Biochemist: The target is the thiamine-binding protein of Malacoplasma iowae: MKNATLSLKILRINHDKDIVFKMVDDVIDIIKNSNLNYLVGPSETTIDGNIDELMNLLSSIMNFVKESSDPVFISSQFYYQKRGITPLEEKIKNK

The starting binder is an antibody Fv: VH: QVQLQESGPGLVKPSETLSLTCSVSGGSIRLQQLTWIRQPPGKGLEWVGYILDVGFTNYNPSLKSRITISVAPSKNHFSLELTSMTAADTAVYYCARKSERLGNTLAYWGQGTLVTVSS VL: DIVMTQSPVSLPVTPGEPASISCNSSQSLVNYNGNNRLDWYLQKPGQSPKLMIYLASNRAFGVPDRFSGSGSGTDFTLKISRVEAEDVGVYYCMQSIDSPLTFGPGTRVDIK

Predicted starting complex, target first:
């Protein structure tokens, strides 16, 4: 059952744009290869799952990121509903 | 060009641990979904689970407490351990990896190795 | 778990005739990008499964044009326009939209 949404934004502080793009691409590959349903937005990536899956995904992303020699800013937000969440595609259809 | 090959014992005693290794050549395992699938003789295919080398795992709930999938990045290998083996675990075990060009589909499969659980 | 079903269980064919295999899922297989997370595999006797169709309708590399996939949501079809002797084996559909990943029970295609 999908009961949570993770919104994730990753920035490197004071860094070369090319290296930032490589890291973001690799993090998106991790999300993509997790088989979780996700949407890449203009400023953040949104992933639906159960809360345990999303926590494991975030932990895996941090394992990758902590190999970086540069400072990294990561913003993550969780929405949790025990009964289940509205799928991302239903949320965006109201536009 | 990507090739996978399973290795490990073909015979395991009841209650012991199965340990299999998949060697990957002709391509990287970096950030890839590294998968184990099994097929009992004469039956259909059952997904065992996968790992990404960064530590994200996803295991079949019916086997979850008995599964460990791990990666040896320096050797380009990944492994399956399945504890407390019973006759119901007798199967051909396949390793598989997705292709980047085909989405998250299992494009590359090993030849399979038969594991028999017998006293 | 998403339950996958296939029909028929067994499909005897005469070479040169068309064949059609159905796969149904208990839930929609459409992801946020609009892709149907449904793949088709052929397992020939004594061999590993080989990918034939990915994302419902795309032929994998080296798969002949006589194979086609169609469908959306919960209902999918694999068609062979003119069956050849080399097409014999068990065809499996698989969903990859949600864990655990699940296969259909298989459709055996044999020569009459």
């Amino acid at each position: 059952m999908k009961n949570a949404t993770l919104s994730l934004k990753i920035l490197r502080i004071n860094h070369d744009k090319d290296i930032v793009f490589k890291m973001v691409d690799d993090v998106i590959d991790i999300i993509k290869n997790s088989n979780l349903n996700y949407l890449v937005g203009p400023s953040e990536t949104t992933i639906d799952g159960n809360i345990d899956e999303l926590m494991n995904l975030l932990s895996s992303i941090m394992n990758f990121v902590k190999e970086s020699s540069d400072p990294v800013f990561i913003s993550s937000q969780f929405y949790y509903q025990k009964r289940g969440i509205t799928p991302l595609e239903e949320k965006i259809k109201n536009k | 060009q990507v090739q996978l090959q399973e290795s490990g014992p073909g015979l395991v005693k009841p209650s012991e641990t199965l340990s299999l290794t998949c060697s990957v050549s002709g391509g990287s395992i970096r950030l890839q979904q590294l998968t184990w699938i099994r097929q009992p003789p004469g039956k259909g295919l059952e997904w065992v689970g996968y790992i990404l080398d960064v530590g994200f795992t996803n295991y079949n709930p019916s086997l979850k407490s008995r599964i460990t999938i791990s990666v040896a990045p320096s050797k380009n290998h990944f492994s399956l351990e399945l504890t407390s083996m019973t006759a119901a675990d007798t199967a051909v075990y396949y390793c598989a990896r997705k292709s980047e060009r085909l989405g998250n589909t299992l494009a590359y499969w090993g030849q399979g190795t038969l594991v028999t659980v017998s006293s | 778990d998403i339950v996958m079903t296939q029909s028929p269980v067994s499909l005897p064919v005469t070479p040169g005739e068309p064949a059609s295999i159905s796969c149904n899922s208990s839930q929609s297989l459409v992801n946020y990008n609009g892709n149907n997370r449904l793949d088709w595999y052929l397992q020939k006797p004594g061999q590993s499964p080989k990918l034939m169709i990915y994302l419902a309708s795309n032929r994998a590399f080296g798969v002949p044009d006589r194979f086609s996939g169609s469908g959306s949501g919960t209902d999918f079809t694999l068609k062979i326009s003119r069956v050849e002797a080399e097409d014999v084996g068990v065809y499996y559909c698989m969903q990859s939209i949600d864990s655990p990943l699940t296969f259909g029970p298989g459709t055996r295609v044999d020569i009459k």

Where does it sit?

Structural biologist: On a mostly helical surface, including target I30, L57 and F64, and the polar stretch from N33 to Y38. All structures here, and all verdicts on binding, are computed rather than measured. Numbering is sequential along each chain. Binder residues are called heavy or light; the rest are the target's.

Biochemist: Suppose heavy Y50E and heavy L52A go in. What happens to binding?

Structural biologist: Predicted binding falls sharply. Heavy Y50 hydrogen-bonds to the S34 backbone, and heavy L52 rests against I30 and N33. Shrinking both and adding a charge may leave that patch poorly covered, but the candidate has no reliable pose to inspect.

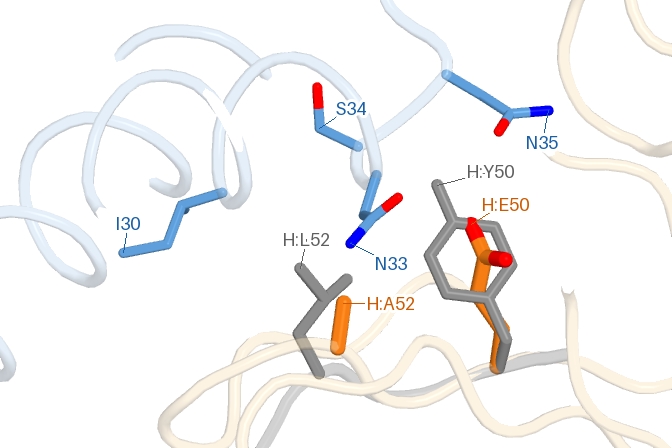
Heavy Y50E and heavy L52A laid onto the earlier pose, with old side chains gray, new ones orange, and target I30, N33, S34 and N35 blue. These views use one predicted model apiece and draw its polar contacts as dashes; the text goes by what most predictions agree on, which may be fewer bonds.

Biochemist: Do light N31Y and light R37I make a better binder?

Structural biologist: No, a far worse one is predicted, with no convincing placement. The original residues only graze N37 and N35, respectively, so their contacts don't explain the loss.

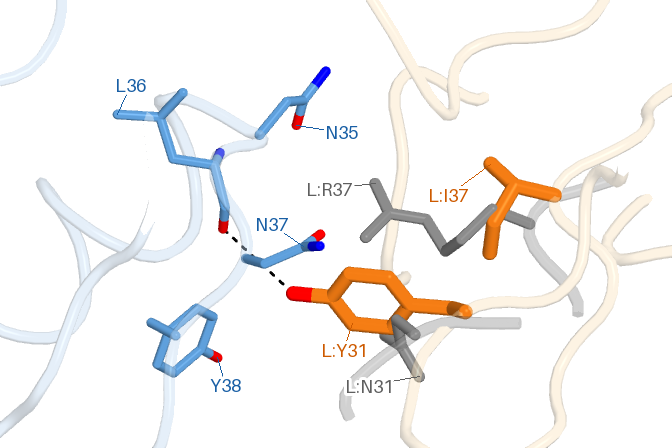
Light N31Y and light R37I near target N35 through Y38.

Biochemist: Do heavy N104T and light I97L compromise recognition?

Structural biologist: No, modelled recognition improves, and both mutations carry forward in the new running best. Heavy T104 gives up the asparagine's packing and hydrogen bond with K32, while light L97 still just brushes N35. Elsewhere, heavy F56 gains contact with L36, and light N33 bonds to the Y38 backbone. The benefit may be indirect, and neither mutation can be credited alone.

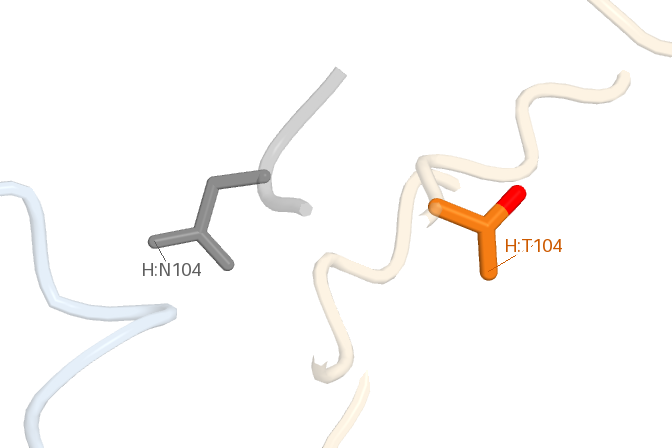
Heavy N104T, with the old binder laid onto the new pose and no target residue close enough to draw.

Biochemist: Does the candidate with heavy Q33R and light N31D show enhanced affinity over the running best?

Structural biologist: No, predicted affinity is greatly diminished. Heavy Q33 hydrogen-bonds to N35 and the target's N33 backbone, whereas light N31 hardly reaches N37. Arginine may be too bulky there, but without a dependable pose that remains a guess.

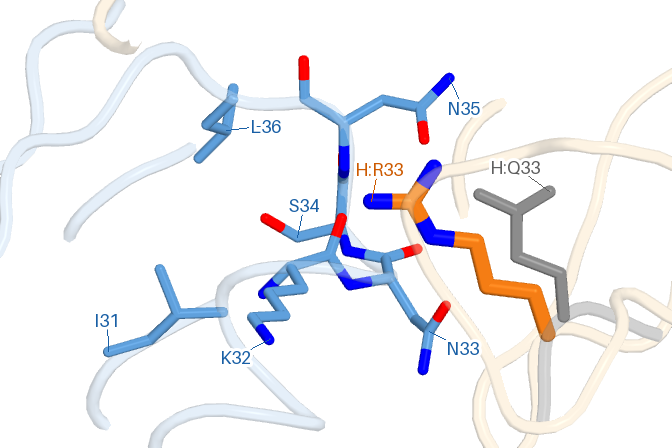
Heavy Q33R laid onto the earlier pose, beside target I31 through L36.

Biochemist: Would ordering light Y32W with light D98N give me a better binder?

Structural biologist: No, a worse one is expected. Light Y32 hydrogen-bonds to N37, D48 and the L88 backbone; tryptophan lies against much the same surface but makes none of those bonds. Light N98 also reduces a salt bridge with K2 to a hydrogen bond. Either polar loss could matter.

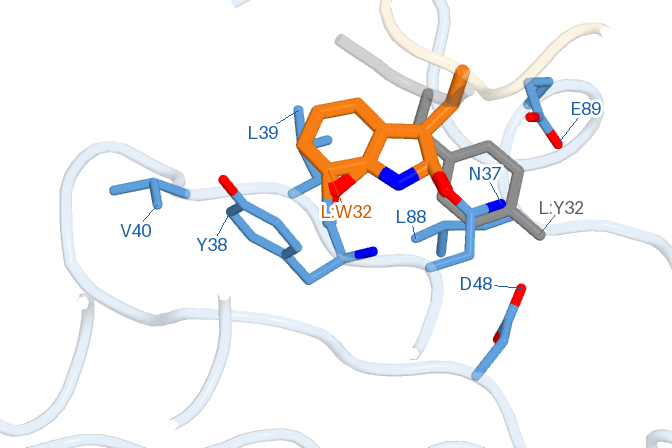
Light Y32W among target N37, Y38, L39, D48, L88 and E89.

Biochemist: Could heavy L31H and light V30D weaken the interaction?

Structural biologist: Yes, they are predicted to weaken it severely, leaving no trustworthy pose. Heavy L31 lies against D26 and I30, and light V30 skims E89. Histidine may fit the leucine's place poorly, or the aspartate may repel E89.

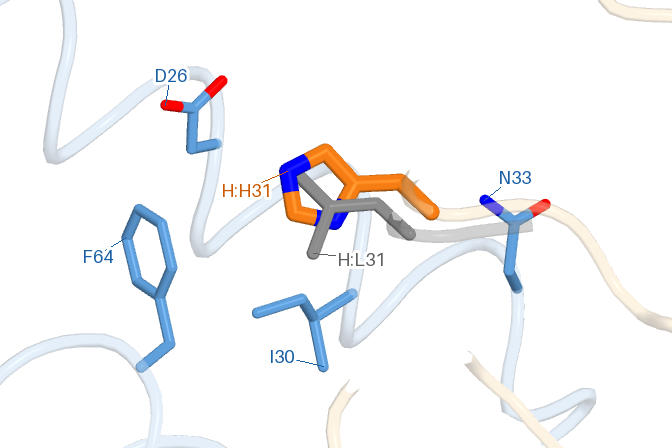
Heavy L31H beside target D26, I30, N33 and F64.

Biochemist: What happens to binding with heavy L31G and light S96G?

Structural biologist: Computed binding decreases. Both glycines keep their backbone hydrogen bonds, to target N33 and N35, but the leucine's contact with D26 and I30 disappears. Heavy R30 also loses F64 and its salt bridge to E67. Reduced packing against the helices is a plausible cause.

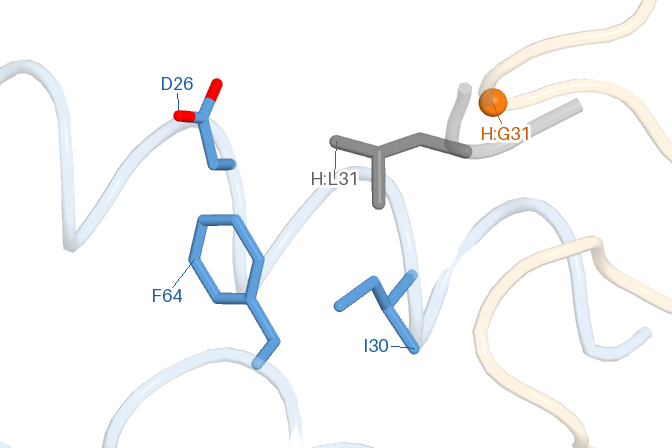
Heavy L31G beside target D26, I30 and F64.

Biochemist: Do heavy F56G and light N33E improve the binder?

Structural biologist: No, it is predicted to be much worse. Heavy F56 covers S34, L36, N56 and L57, and glycine retains only the backbone bond to S60. Light E33 touches Y38 but no longer bonds to its backbone. Removing the ring probably uncovers a partly hydrophobic patch, though both mutations may contribute.

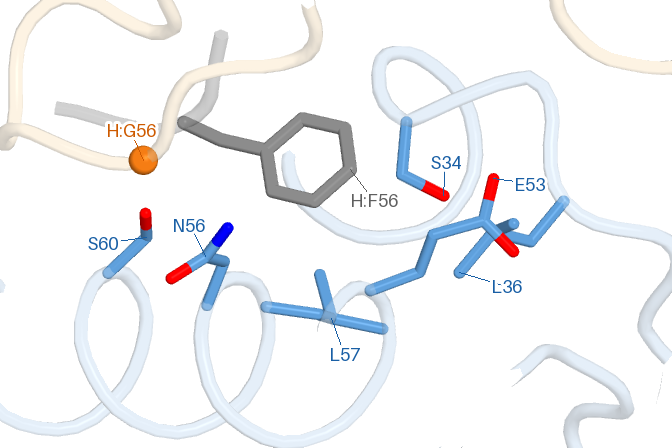
Heavy F56G facing target S34, L36, N56, L57 and S60.

Biochemist: Is recognition compromised by heavy Q33P and light S96G?

Structural biologist: Yes, predicted recognition suffers. Heavy P33 still touches target N33 but has no side-chain amide to make the glutamine's hydrogen bonds, and this time light G96 loses its backbone bond to N35. Heavy R30 also leaves F64 and E67 for D26, near the like-charged K22. Taking partners from N35 may be part of the cost.

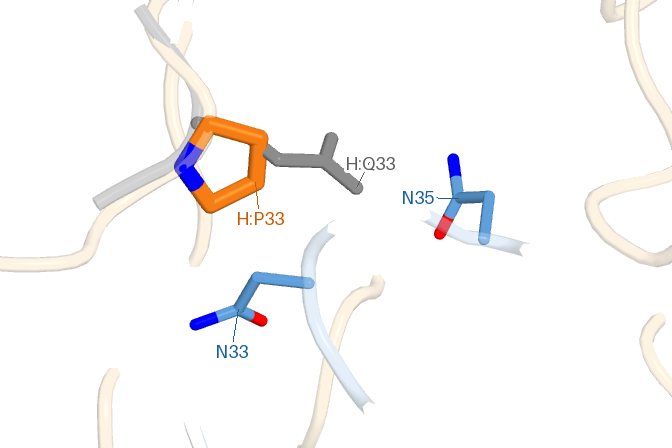
Heavy Q33P next to target N33 and N35.

Biochemist: Do heavy R30I and heavy F56Q enhance affinity over the running best?

Structural biologist: No, modelled affinity drops steeply, and the placement is uncertain. Isoleucine cannot reproduce the salt bridge from heavy R30 to E67, and glutamine is presumably a poor substitute for a ring lying against L36 and L57.

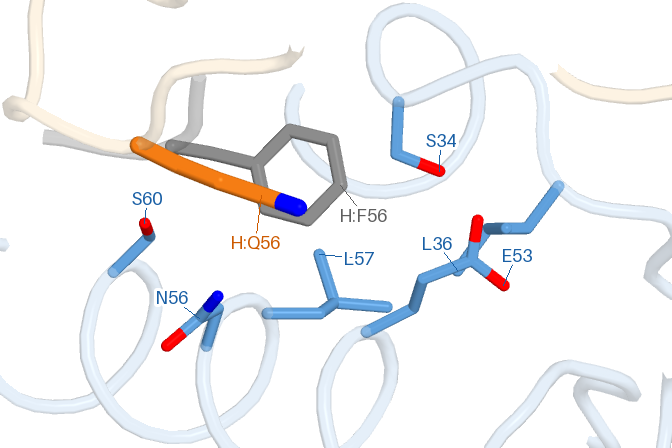
Heavy F56Q near target S34, L36, N56, L57 and S60.

Biochemist: Would I get a better binder by ordering heavy F56Y with light V30S?

Structural biologist: No, a roughly equivalent one is predicted, so neither is kept. Heavy Y56 preserves the ring's contacts except L36, and light S30 gives up a marginal touch on E89. Heavy Y50 gains hydrogen bonds to target N33 and N35, while light N33 loses its bond to Y38. These shifts may cancel.

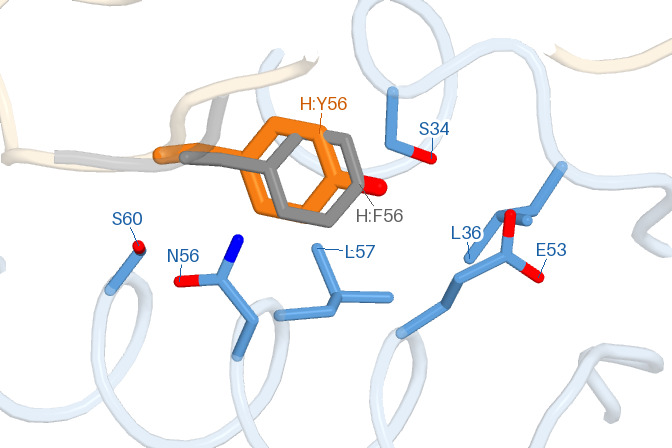
Heavy F56Y with target S34, L36, N56, L57 and S60.

Biochemist: Could heavy E100G and light Y32F weaken the interaction?

Structural biologist: Yes, the prediction is weaker binding. Heavy G100 loses a backbone hydrogen bond to target N33. Light F32 keeps a ring against N37, Y38 and L88 but makes none of the tyrosine's hydrogen bonds. Both chains lose polar contacts, so the blame can't be divided.

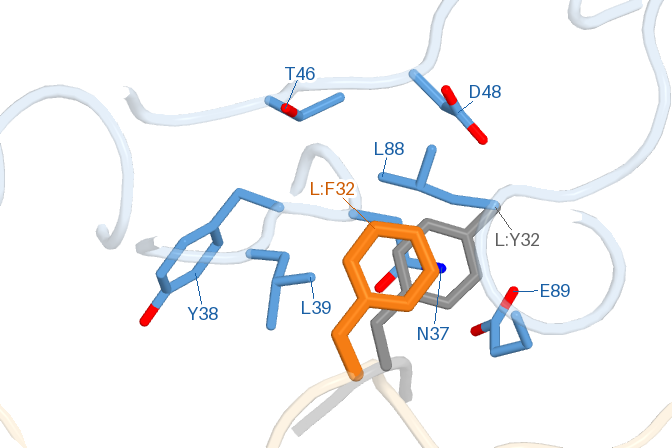
Light Y32F among target N37, Y38, L39, D48, L88 and E89.

Biochemist: Suppose heavy Q33A and heavy F56L are introduced. How does binding respond?

Structural biologist: Predicted binding stays about level, and the running best stands. Heavy L56 covers S34, N56, L57 and S60, suggesting that hydrophobic bulk can serve without a ring. Heavy A33 loses the glutamine's hydrogen bonds, and heavy R30 again moves to D26. Those changes alone therefore seem insufficient to explain the proline candidate's decline.

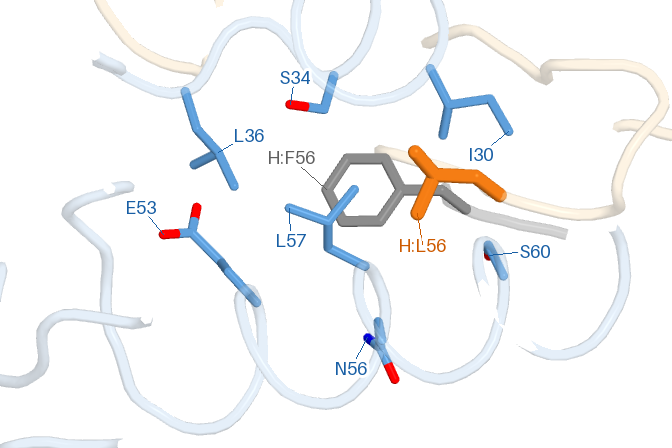
Heavy F56L facing target I30, S34, L36, N56, L57 and S60.

Biochemist: Do heavy G55I and light Y32H make this a better binder?

Structural biologist: No, a far worse one in the prediction, with no settled pose. Heavy G55 only grazes S60, but a branched side chain could clash or distort its loop. Histidine may also fail to reproduce the bonds from light Y32 to N37, D48 and L88.

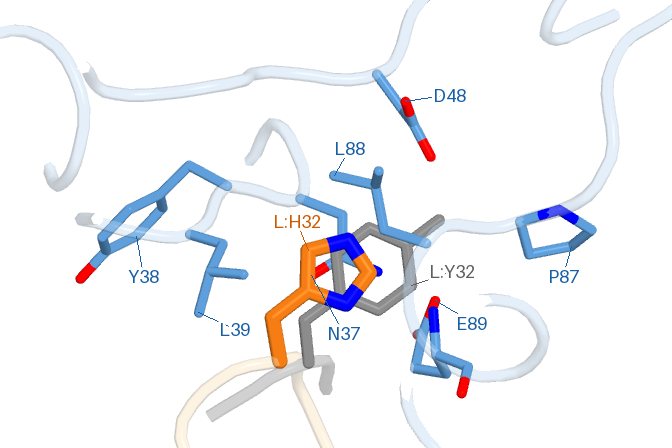
Light Y32H near target N37, Y38, D48, L88 and E89.

Biochemist: Do heavy R30G and heavy Y50H compromise recognition?

Structural biologist: Yes, computed recognition is badly compromised. Glycine removes the side chain that meets F64 and E67, and histidine may be too short to reach the S34 backbone as heavy Y50 does. No reliable pose emerges to distinguish these explanations.

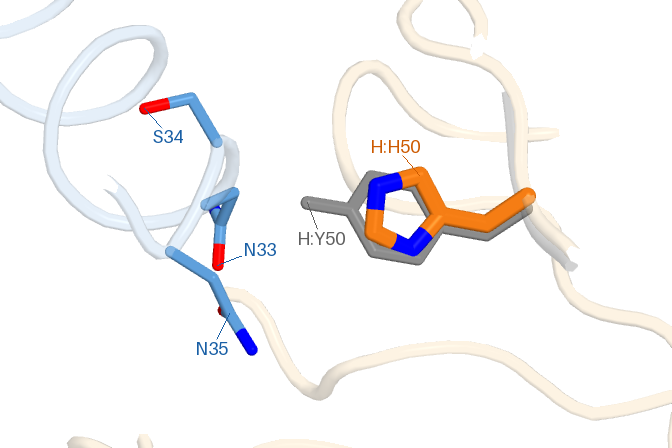
Heavy Y50H laid onto the earlier pose, beside target N33, S34 and N35.

Biochemist: Does the candidate with heavy D53N and light Y32F have enhanced affinity?

Structural biologist: No, its predicted affinity is diminished. Heavy position 53 makes no consistent contact either way. Light F32 keeps the backbone bond to N37 and spreads onto L39, E89 and I92, but loses the bonds to D48 and L88. Heavy R30 shifts to D26, and heavy F56 loses L36. Both candidates with light F32 fare worse, hinting that extra packing doesn't replace a hydroxyl.

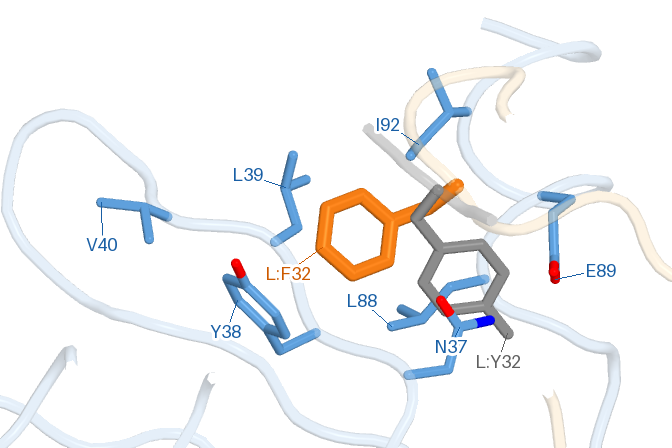
Light Y32F among target N37, Y38, L39, L88, E89 and I92.

Biochemist: Would ordering heavy F56Y with light Y32S give me a better binder than I have now?

Structural biologist: Yes, a better one is predicted, and it becomes the running best. Light S32 gives up D48 and L88 but keeps its backbone bond to N37, adds hydrogen bonds to N37 and the Y38 backbone, and touches E89. Heavy Y56 keeps the ring's contacts except L36, and heavy Y50 again gains bonds to target N33 and N35. Heavy F56Y was neutral in its earlier pairing, which points toward the serine's compact hydroxyl, although no candidate isolates it.

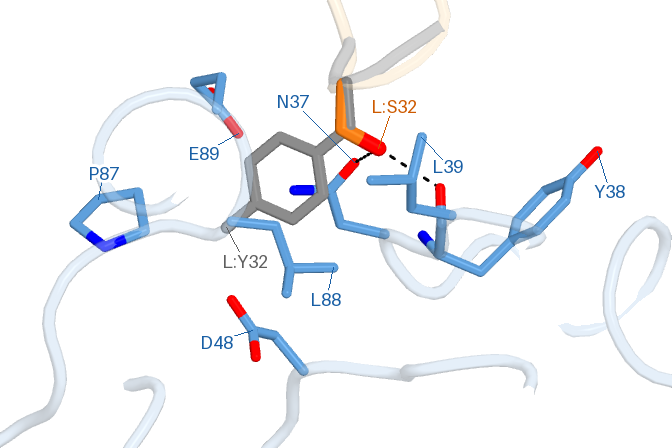
Light Y32S beside target N37, Y38, D48, L88 and E89.

Biochemist: Could heavy L52F and heavy Y56E weaken the interaction?

Structural biologist: Yes, a large loss is predicted, with no credible placement. Phenylalanine may crowd the spot where heavy L52 meets I30 and N33, while glutamate would put a charge where heavy Y56 covers L57.

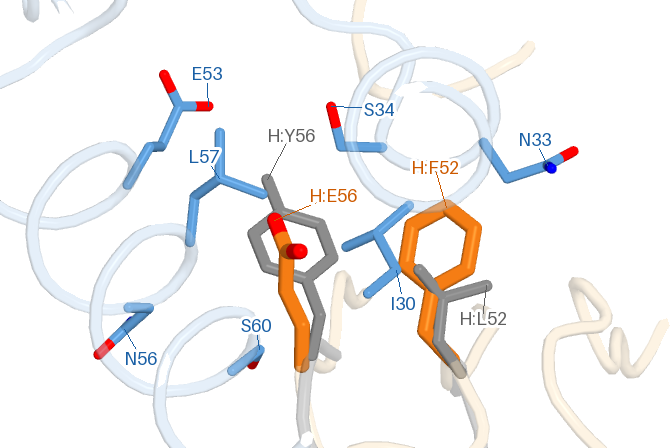
Heavy L52F and heavy Y56E laid onto the earlier pose, near target I30, N33, S34, N56 and L57.

Biochemist: Which design is best overall?

Structural biologist: The one carrying heavy F56Y, heavy N104T, light Y32S and light I97L. It is predicted to bind far better than the start, with moderate confidence in its interface.

Its sequence is: VH: QVQLQESGPGLVKPSETLSLTCSVSGGSIRLQQLTWIRQPPGKGLEWVGYILDVGYTNYNPSLKSRITISVAPSKNHFSLELTSMTAADTAVYYCARKSERLGTTLAYWGQGTLVTVSS VL: DIVMTQSPVSLPVTPGEPASISCNSSQSLVNSNGNNRLDWYLQKPGQSPKLMIYLASNRAFGVPDRFSGSGSGTDFTLKISRVEAEDVGVYYCMQSLDSPLTFGPGTRVDIK

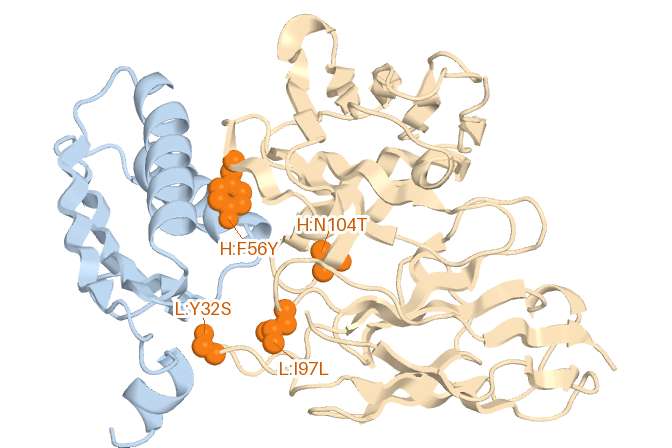
The whole final complex, with the target pale blue, the binder pale orange and side chains that differ from the start as orange spheres.

Biochemist: So what does this target want from a binder?

Structural biologist: The predictions favor aliphatic side chains around I30 and F64, supplied by heavy L31, heavy L52 and heavy V54, and an uncharged, bulky residue at heavy position 56 over L57, where tyrosine, phenylalanine and leucine all appear workable. Along target N33 to Y38, they favor hydrogen bonding from heavy Y50 and a small hydroxyl side chain at light position 32; heavy Q33 joins in but seems replaceable by alanine. Around these, heavy R30, heavy R101 and light D98 pair with the opposite charges of E67, D29 and K2.

They disfavor candidates that shorten heavy Y50, resize heavy L52, put glycine or histidine at heavy position 31, or put glycine, glutamine or glutamate at heavy position 56. The same goes for arginine or proline at heavy position 33 and rings without a hydroxyl at light position 32. Because the mutations come in pairs, each single-position preference remains an inference.